Substitutions in a minibinder against a PadR family regulator

The target was a PadR family transcriptional regulator from Brochothrix thermosphacta. The site was a mostly helical surface, bordered by strands and loops, and the binder was a 70-residue minibinder with three helices.

Target sequence: MESELKISSQMLKGILEGCILIVISRETVYGYEMNKKLQAFGFSPLSEGTIYPLLLKLQNKGLIESEQRLSPDGPKRKYFSLSDTGQVECERFIQQWRILRHSVDQLIEGGGSCDEGTNS

Starting binder sequence: NPGDAPARADNEFLDGIREADRAIKANPDPRGPGQRRARRRLRRLLRRYRGMSRAEADAQIDEVFSALRQ

Modelled complex:
């Protein structure tokens, strides 16, 4: 009945770095796989011009590290993993998101709304 | 090997992005030879590994340079 609703790139603009950190925290991945992983969770497709500069930015900030791994039968591949600082930032983002989600959910339910003029 | 093409493309894209970043830092004039070289490299990669038209690739490259300048 309802058509598939995708989160717009505009809504994601403020959270993409944190989302990328979460994916990397759970497994080491290639950059190409990042877009696929995010889409599997319902995120809108991201352009190459968004993904790769973000990965470089996170690396320059010292939040992620790259490692070449030798494949027994394939080419060397570059994987990303969180640095110690990256792990801290990932955990901070998750906590901040849970606070934001709770606040937005309360607004949606109307139960957290406090109308100071209600008793008027 | 079709299974290896995405991984090889990742390495080449990341190297191309690093080249663009270094070119901006070395000379912020977008018409400089370093930034022009970086744009040509990224265009070749996008057209080769993503099948983009020239216009599509140029739009992606503009997005890359905008992101790197922030």
């Amino acid at each position: 009945m309802e058509s598939e609703l995708k989160i717009s790139s505009q809504m994601l603009k403020g959270i993409l770095e944190g989302c990328i950190l979460i994916v990397i925290s759970r497994e080491t991945v290639y950059g190409y796989e990042m877009n696929k992983k995010l889409q599997a969770f319902g995120f809108s497709p991201l352009s190459e011009g968004t993904i790769y500069p973000l990965l470089l930015k996170l690396q320059n900030k010292g939040l992620i590290e790259s490692e070449q791994r030798l494949s027994p039968d394939g080419p060397k591949r570059k994987y990303f993993s969180l640095s110690d600082t990256g792990q801290v930032e990932c955990e901070r983002f998750i906590q901040q998101w849970r606070i934001l989600r709770h606040s937005v959910d309360q607004l949606i339910e109307g139960g957290g709304s406090c109308d100071e003029g209600t008793n008027s | 090997n079709p299974g290896d093409a995405p991984a090889r493309a990742d390495n080449e894209f990341l190297d191309g992005i690093r080249e663009a970043d270094r070119a901006i830092k070395a000379n912020p004039d977008p018409r400089g030879p370093g930034q022009r070289r970086a744009r040509r490299r990224l265009r070749r990669l996008l057209r080769r590994y993503r099948g983009m038209s020239r216009a599509e690739a140029d739009a992606q490259i503009d997005e890359v340079f905008s992101a790197l300048r922030q």

The helical part of the site included target Glu48, Gly49, Tyr52, Pro53 and Leu56, with Tyr30 to Tyr32 and Pro75 to Phe80 alongside. Each round altered the best design so far, the incumbent, and was compared with it. Nothing was measured experimentally; all structures and outcomes were computed predictions.

The first round made Leu68Thr in the binder's third helix, where the leucine only grazed target Pro53 and Leu56. The variant was predicted to perform far worse than the starting design, which remained the incumbent. It could not be placed reliably on the target. Such marginal contacts hardly explain the loss, though a polar, beta-branched threonine may have unsettled the helix or its packing within the binder.

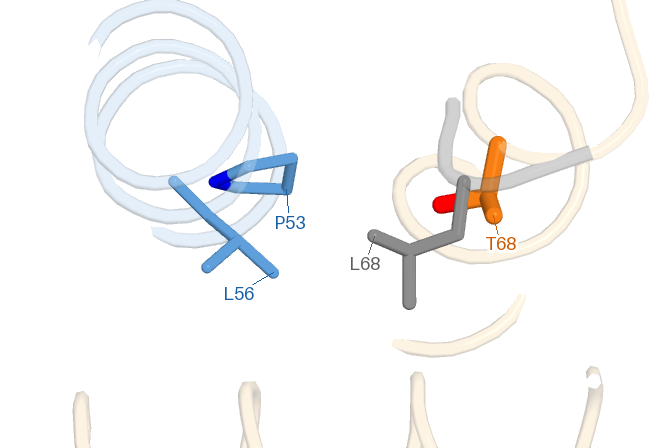
Leu68Thr laid onto the earlier design's pose, with the old side chain in gray, the new one in orange, and target Pro53 and Leu56 in blue. Throughout, dashed lines are the polar contacts of just the one model drawn; the text follows the consensus of the predictions, so the two can differ.

Round two made Ile17Val in the first helix, at a side chain resting against target Tyr52 and Leu56. With valine swapped in, the design came out a stronger predicted binder and became the incumbent. Valine kept both contacts and added target Pro53, while binder Gln70 gained a hydrogen bond to target Lys13. Removing one carbon probably let the helix settle more snugly against this hydrophobic patch.

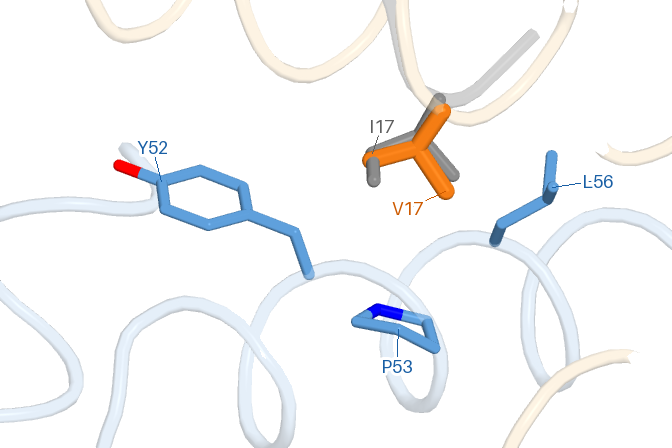
Ile17Val with target Tyr52, Pro53 and Leu56.

Round three made Leu46Trp in the second helix, where the leucine lay against target Glu48. The tryptophan form was modelled as gripping more tightly and was carried forward. It hydrogen-bonded to Glu48 and covered target Gly49 as well, although binder Asp21 and Arg50 lost contact with target Leu56 and Tyr32, respectively. The likely advantage was that an indole offers a broad surface and a hydrogen-bond donor in one side chain.

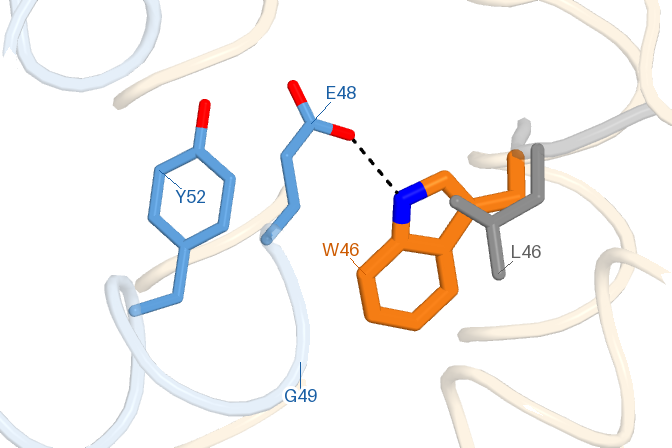
Leu46Trp with target Glu48, Gly49 and Tyr52.

Round four made Ala7Asp, early in the first helix, where the alanine touched target Tyr30, Arg77 and Lys78. Binding was expected to be essentially unaltered, and alanine stayed. The aspartate still met Tyr30 and Arg77 and formed hydrogen bonds to the backbone of Arg77 and Lys78, but binder Arg50 lost its hydrogen bond to target Tyr52. That loss, or the cost of stripping water from a carboxylate, may have cancelled the gain.

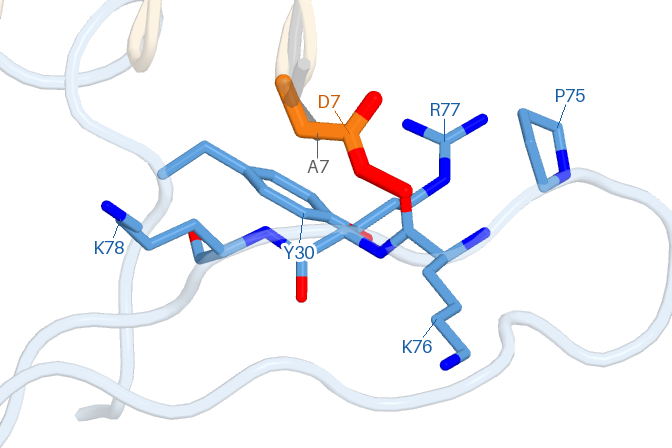
Ala7Asp with target Tyr30 and Pro75 through Lys78.

Round five combined Asp10Leu and Phe13Lys in the first helix. The aspartate had hydrogen-bonded to target Tyr52 and to the backbone of target Gly31 and Tyr32, and the phenylalanine had leaned on Tyr52. With the pair, predicted binding weakened sharply, and neither was kept. Binder Leu10 touched target Gly31, Tyr52 and Lys78 but could not supply those hydrogen bonds, while binder Lys13 stayed against Tyr52 and formed a salt bridge with target Glu48. Losing the polar network was a plausible cause, but so was losing the aromatic ring, and the two were not separated.

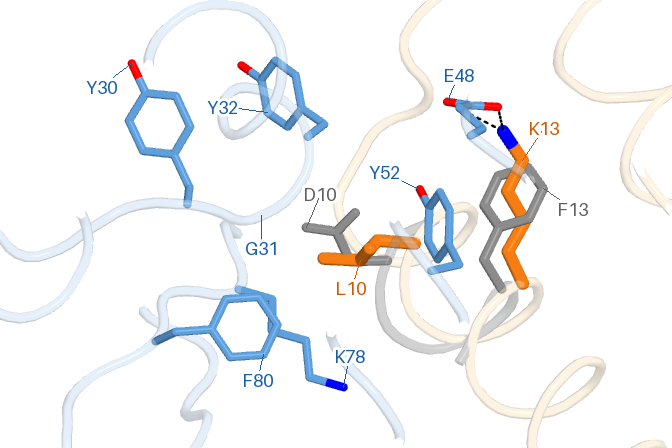
Asp10Leu and Phe13Lys with target residues including Gly31, Tyr32, Glu48, Tyr52 and Lys78.

Round six made Leu14Tyr in the first helix, where the leucine sat among target Tyr52, Leu55, Leu56 and Phe80. The change did not appreciably alter computed binding, so leucine remained. Tyrosine gave up Tyr52, reached target Lys78 and hydrogen-bonded to target Gln59, and binder Arg50 again lost its bond to Tyr52. The site apparently had room for a larger residue, with gains and losses roughly balanced.

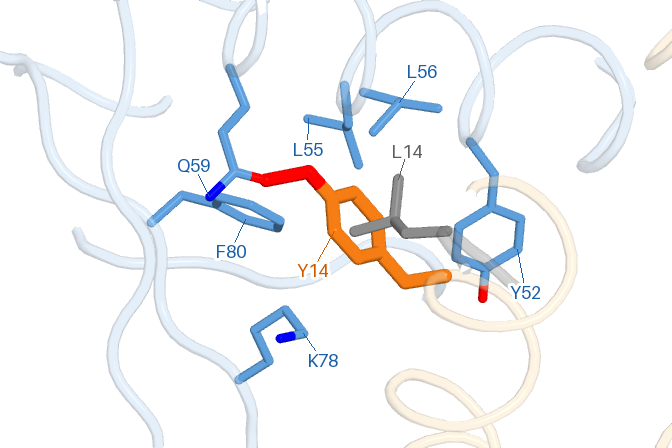
Leu14Tyr with target Tyr52, Leu55, Leu56, Gln59, Lys78 and Phe80.

Round seven made Val64Ile in the third helix, where the valine lay over target Gly49 and Pro53. The variant was predicted to perform worse than the incumbent and was dropped. Isoleucine touched the same residues, but binder Trp46 shifted its contact from Gly49 to target Tyr52. A glycine allows a close approach, and the extra carbon may have disturbed the fit of the side chains gathered around it.

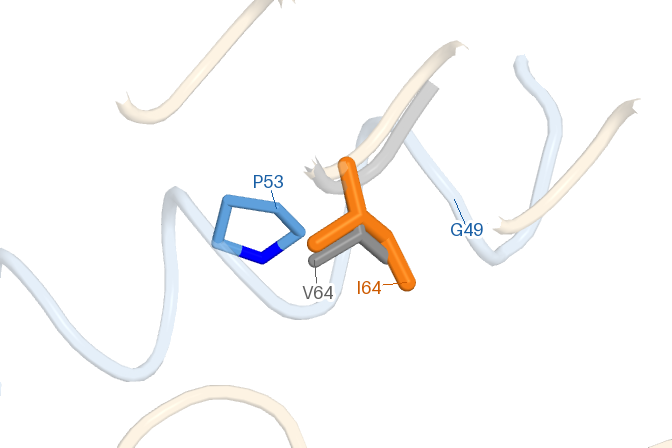
Val64Ile with target Gly49 and Pro53.

Round eight paired Val64Ile with Gln60Met, one helical turn away, where the glutamine had hydrogen-bonded to the backbone of target Glu48 and Gly49. This design ended up with predicted binding much like the incumbent's and was not adopted. Methionine rested on Glu48 without those bonds, isoleucine kept valine's contacts, and binder Val17 and Asp21 picked up target Tyr52 and Leu56, respectively. Since Val64Ile alone had been worse, methionine appeared to compensate, perhaps by flexing around the added bulk. It was not tried on its own.

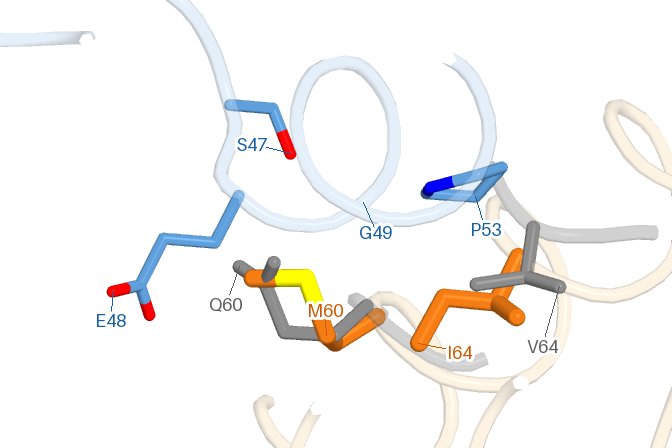
Gln60Met and Val64Ile with target Ser47, Glu48, Gly49 and Pro53.

Round nine made Trp46Arg, replacing the indole that bonded to target Glu48 and covered Gly49. The arginine form was predicted to grip far less tightly, and tryptophan stayed. No dependable binding arrangement emerged, so there were no new contacts to interpret. A positive charge might seem suited to a neighbouring glutamate, but a flexible arginine presumably could not replace the shape and hydrophobic surface of the ring.

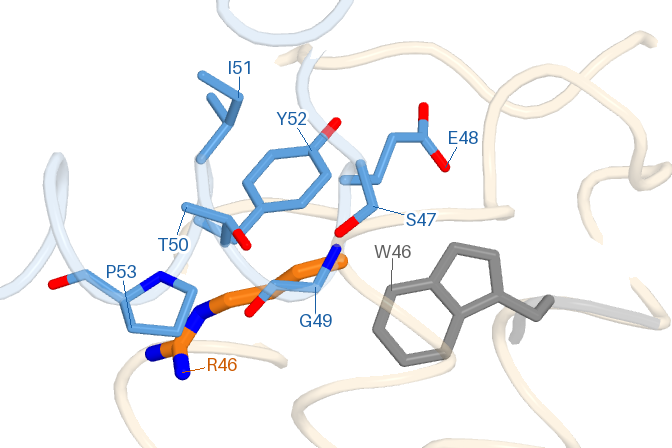
Trp46Arg laid onto the earlier design's pose, with target Ser47 through Pro53.

Round ten made Asp4Ile near the binder's amino terminus, where the aspartate touched target Pro75. Expected binding was about the same, and the incumbent stood. Isoleucine found no lasting partner on the target, and binder Leu14 lost touch with target Leu56. This peripheral contact with the proline probably contributed little.

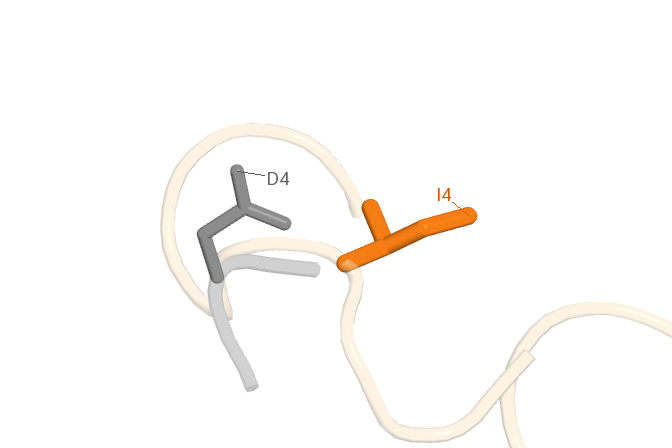
Asp4Ile, with the old binder laid onto the new pose and no target residue near enough to be drawn.

Round eleven combined Trp46His and Val64Leu. Both old side chains had met target Gly49, with the tryptophan also engaging Glu48 and the valine Pro53. With these substitutions, computed binding fell steeply, and both were discarded. The variant had no trustworthy placement on the target. A smaller ring and a bulkier aliphatic residue could each have spoiled the fit around Gly49, and neither could be blamed alone.

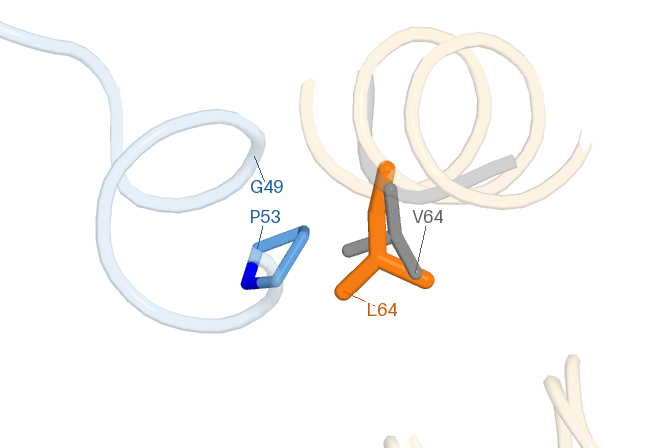
Val64Leu with target Gly49 and Pro53.

Round twelve combined Glu63Asp and Ala67Ile in the third helix. The glutamate had hydrogen-bonded to target Ser47 and Thr50 and touched Gly49, while the alanine met only target Pro53. Swapped into the incumbent, the pair boosted predicted binding, and both were carried forward. Aspartate kept the Ser47 bond and the Gly49 contact but let go of Thr50. Isoleucine spread across target Thr50, Pro53 and Leu54, and its backbone hydrogen-bonded to target Lys57. Binder Leu68 also settled onto Pro53, while binder Gln70 lost its bond to target Lys13. Wider hydrophobic coverage was a reasonable explanation, though the shorter acid may have contributed too.

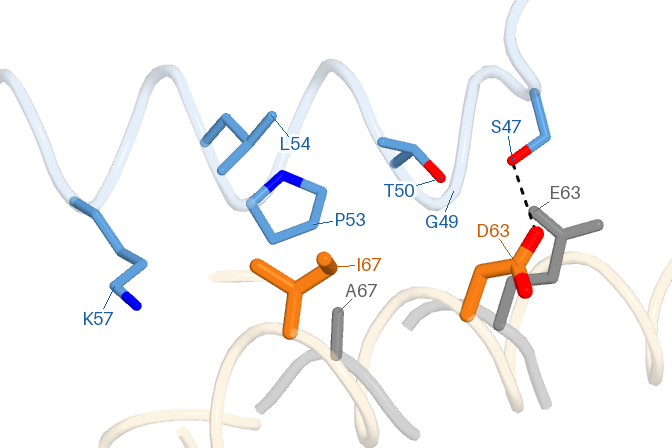
Glu63Asp and Ala67Ile with target Ser47, Gly49, Thr50, Pro53, Leu54 and Lys57.

Round thirteen made Trp46Phe, where the indole still lay over target Glu48 and Gly49 and bonded to the glutamate. The variant performed worse than the incumbent in the prediction and was set aside. Phenylalanine touched Glu48 but lacked both the hydrogen bond and the Gly49 contact, much as leucine had. Aromatic character alone was apparently not enough.

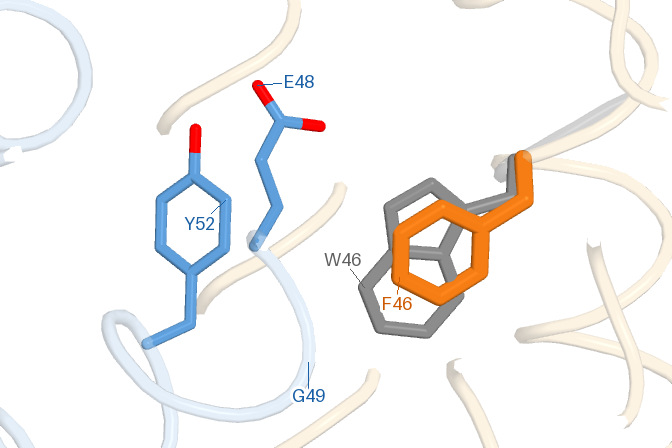
Trp46Phe with target Glu48, Gly49 and Tyr52.

Round fourteen made Leu14Met, at a leucine that now contacted target Tyr52 and Phe80. With methionine in place, the design was predicted to bind much as the incumbent did, and leucine was retained. Methionine kept Tyr52 and traded Phe80 for target Leu55 and Leu56. As with tyrosine, this suggested a patch that accepted several large, mostly nonpolar shapes.

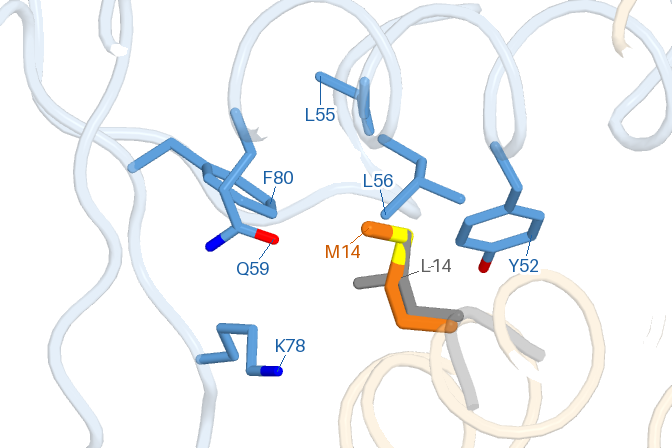
Leu14Met with target Tyr52, Leu55, Leu56, Gln59, Lys78 and Phe80.

Round fifteen combined Arg8Leu and Asn11Asp in the first helix, where the arginine touched target Pro75 and the asparagine target Lys78. This form was modelled as gripping about as tightly as the incumbent and was not kept. Both contacts survived, and the aspartate added a salt bridge to Lys78. Ion pairs at the edge of an interface compete with water, which may explain why the pair brought no net gain.

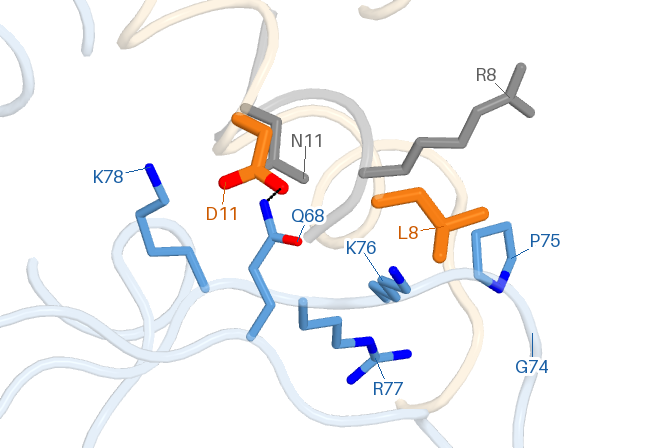
Arg8Leu and Asn11Asp with target Gln68 and Gly74 through Lys78.

Round sixteen made Ala7Leu, where the alanine now sat against target Tyr30 and Arg77. Binding was expected to be largely unchanged, and alanine stayed. Leucine touched only Tyr30, and binder Asp4 lost a salt bridge to Arg77. With aspartate also neutral here, the position seemed fairly indifferent to size and charge.

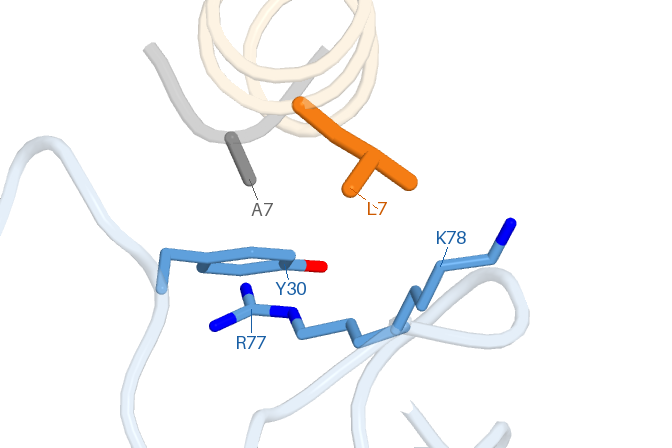
Ala7Leu with target Tyr30, Arg77 and Lys78.

Round seventeen made Lys25Met, late in the first helix, where the lysine had no persistent contact with the target. Predicted binding held steady, and the incumbent was unchanged. Methionine did not engage the target either, the likely reason it made no difference. The salt bridge from binder Asp4 to target Arg77 again disappeared without evident cost.

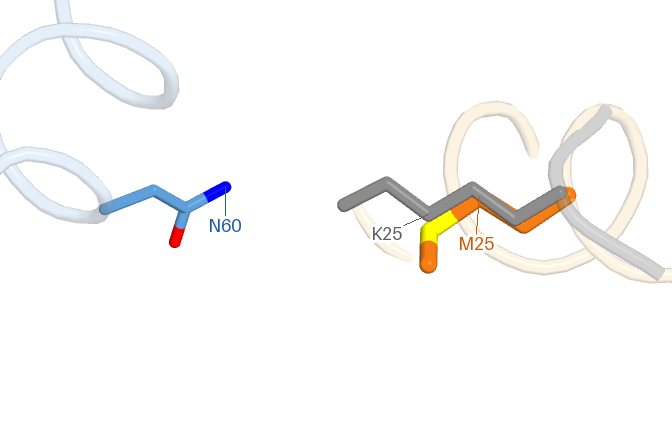
Lys25Met with target Asn60.

The best design of the series carried Ile17Val, Leu46Trp, Glu63Asp and Ala67Ile. It ranked far above the starting design in predicted binding, and its interface was modelled with confidence.

Final binder sequence: NPGDAPARADNEFLDGVREADRAIKANPDPRGPGQRRARRRLRRLWRRYRGMSRAEADAQIDDVFSILRQ

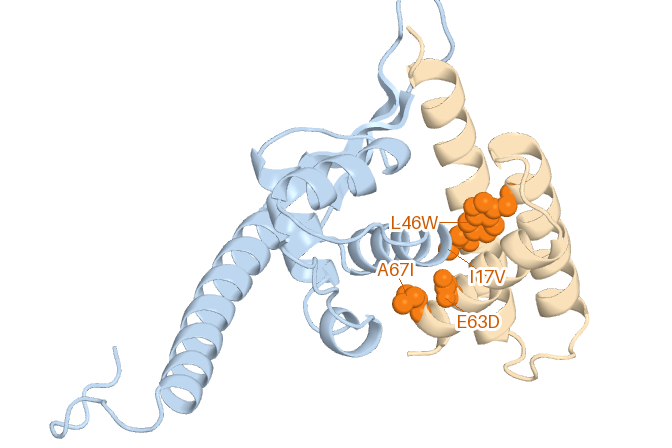
The whole final complex, with the target in pale blue, the binder in pale orange, and side chains that differ from the start as orange spheres.

Taken together, the predictions favored a binder that covered target Tyr52, Pro53 and their neighbours with carefully sized hydrophobic side chains. On the binder, that meant valine over isoleucine at 17, valine at 64 when Gln60 was beside it, and a large, mostly nonpolar residue at 14. Isoleucine at 67 was favored together with aspartate at 63, which bonded to target Ser47. Over target Glu48 and Gly49, tryptophan was the best residue tried at binder position 46, probably because it combined breadth with a hydrogen bond.

The predictions also favored keeping binder Asp10, bonded to the target backbone at Gly31 and Tyr32, along with binder Phe13 against target Tyr52. The changes to avoid were replacing that pair with leucine and lysine, putting arginine or a smaller side chain at 46, enlarging 64 on its own, and putting threonine at 68, however slight the leucine's contacts looked. Binder positions 4, 7, 8, 11 and 25 tolerated the substitutions tried, and extra polar contacts to target Arg77 and Lys78 brought no predicted advantage.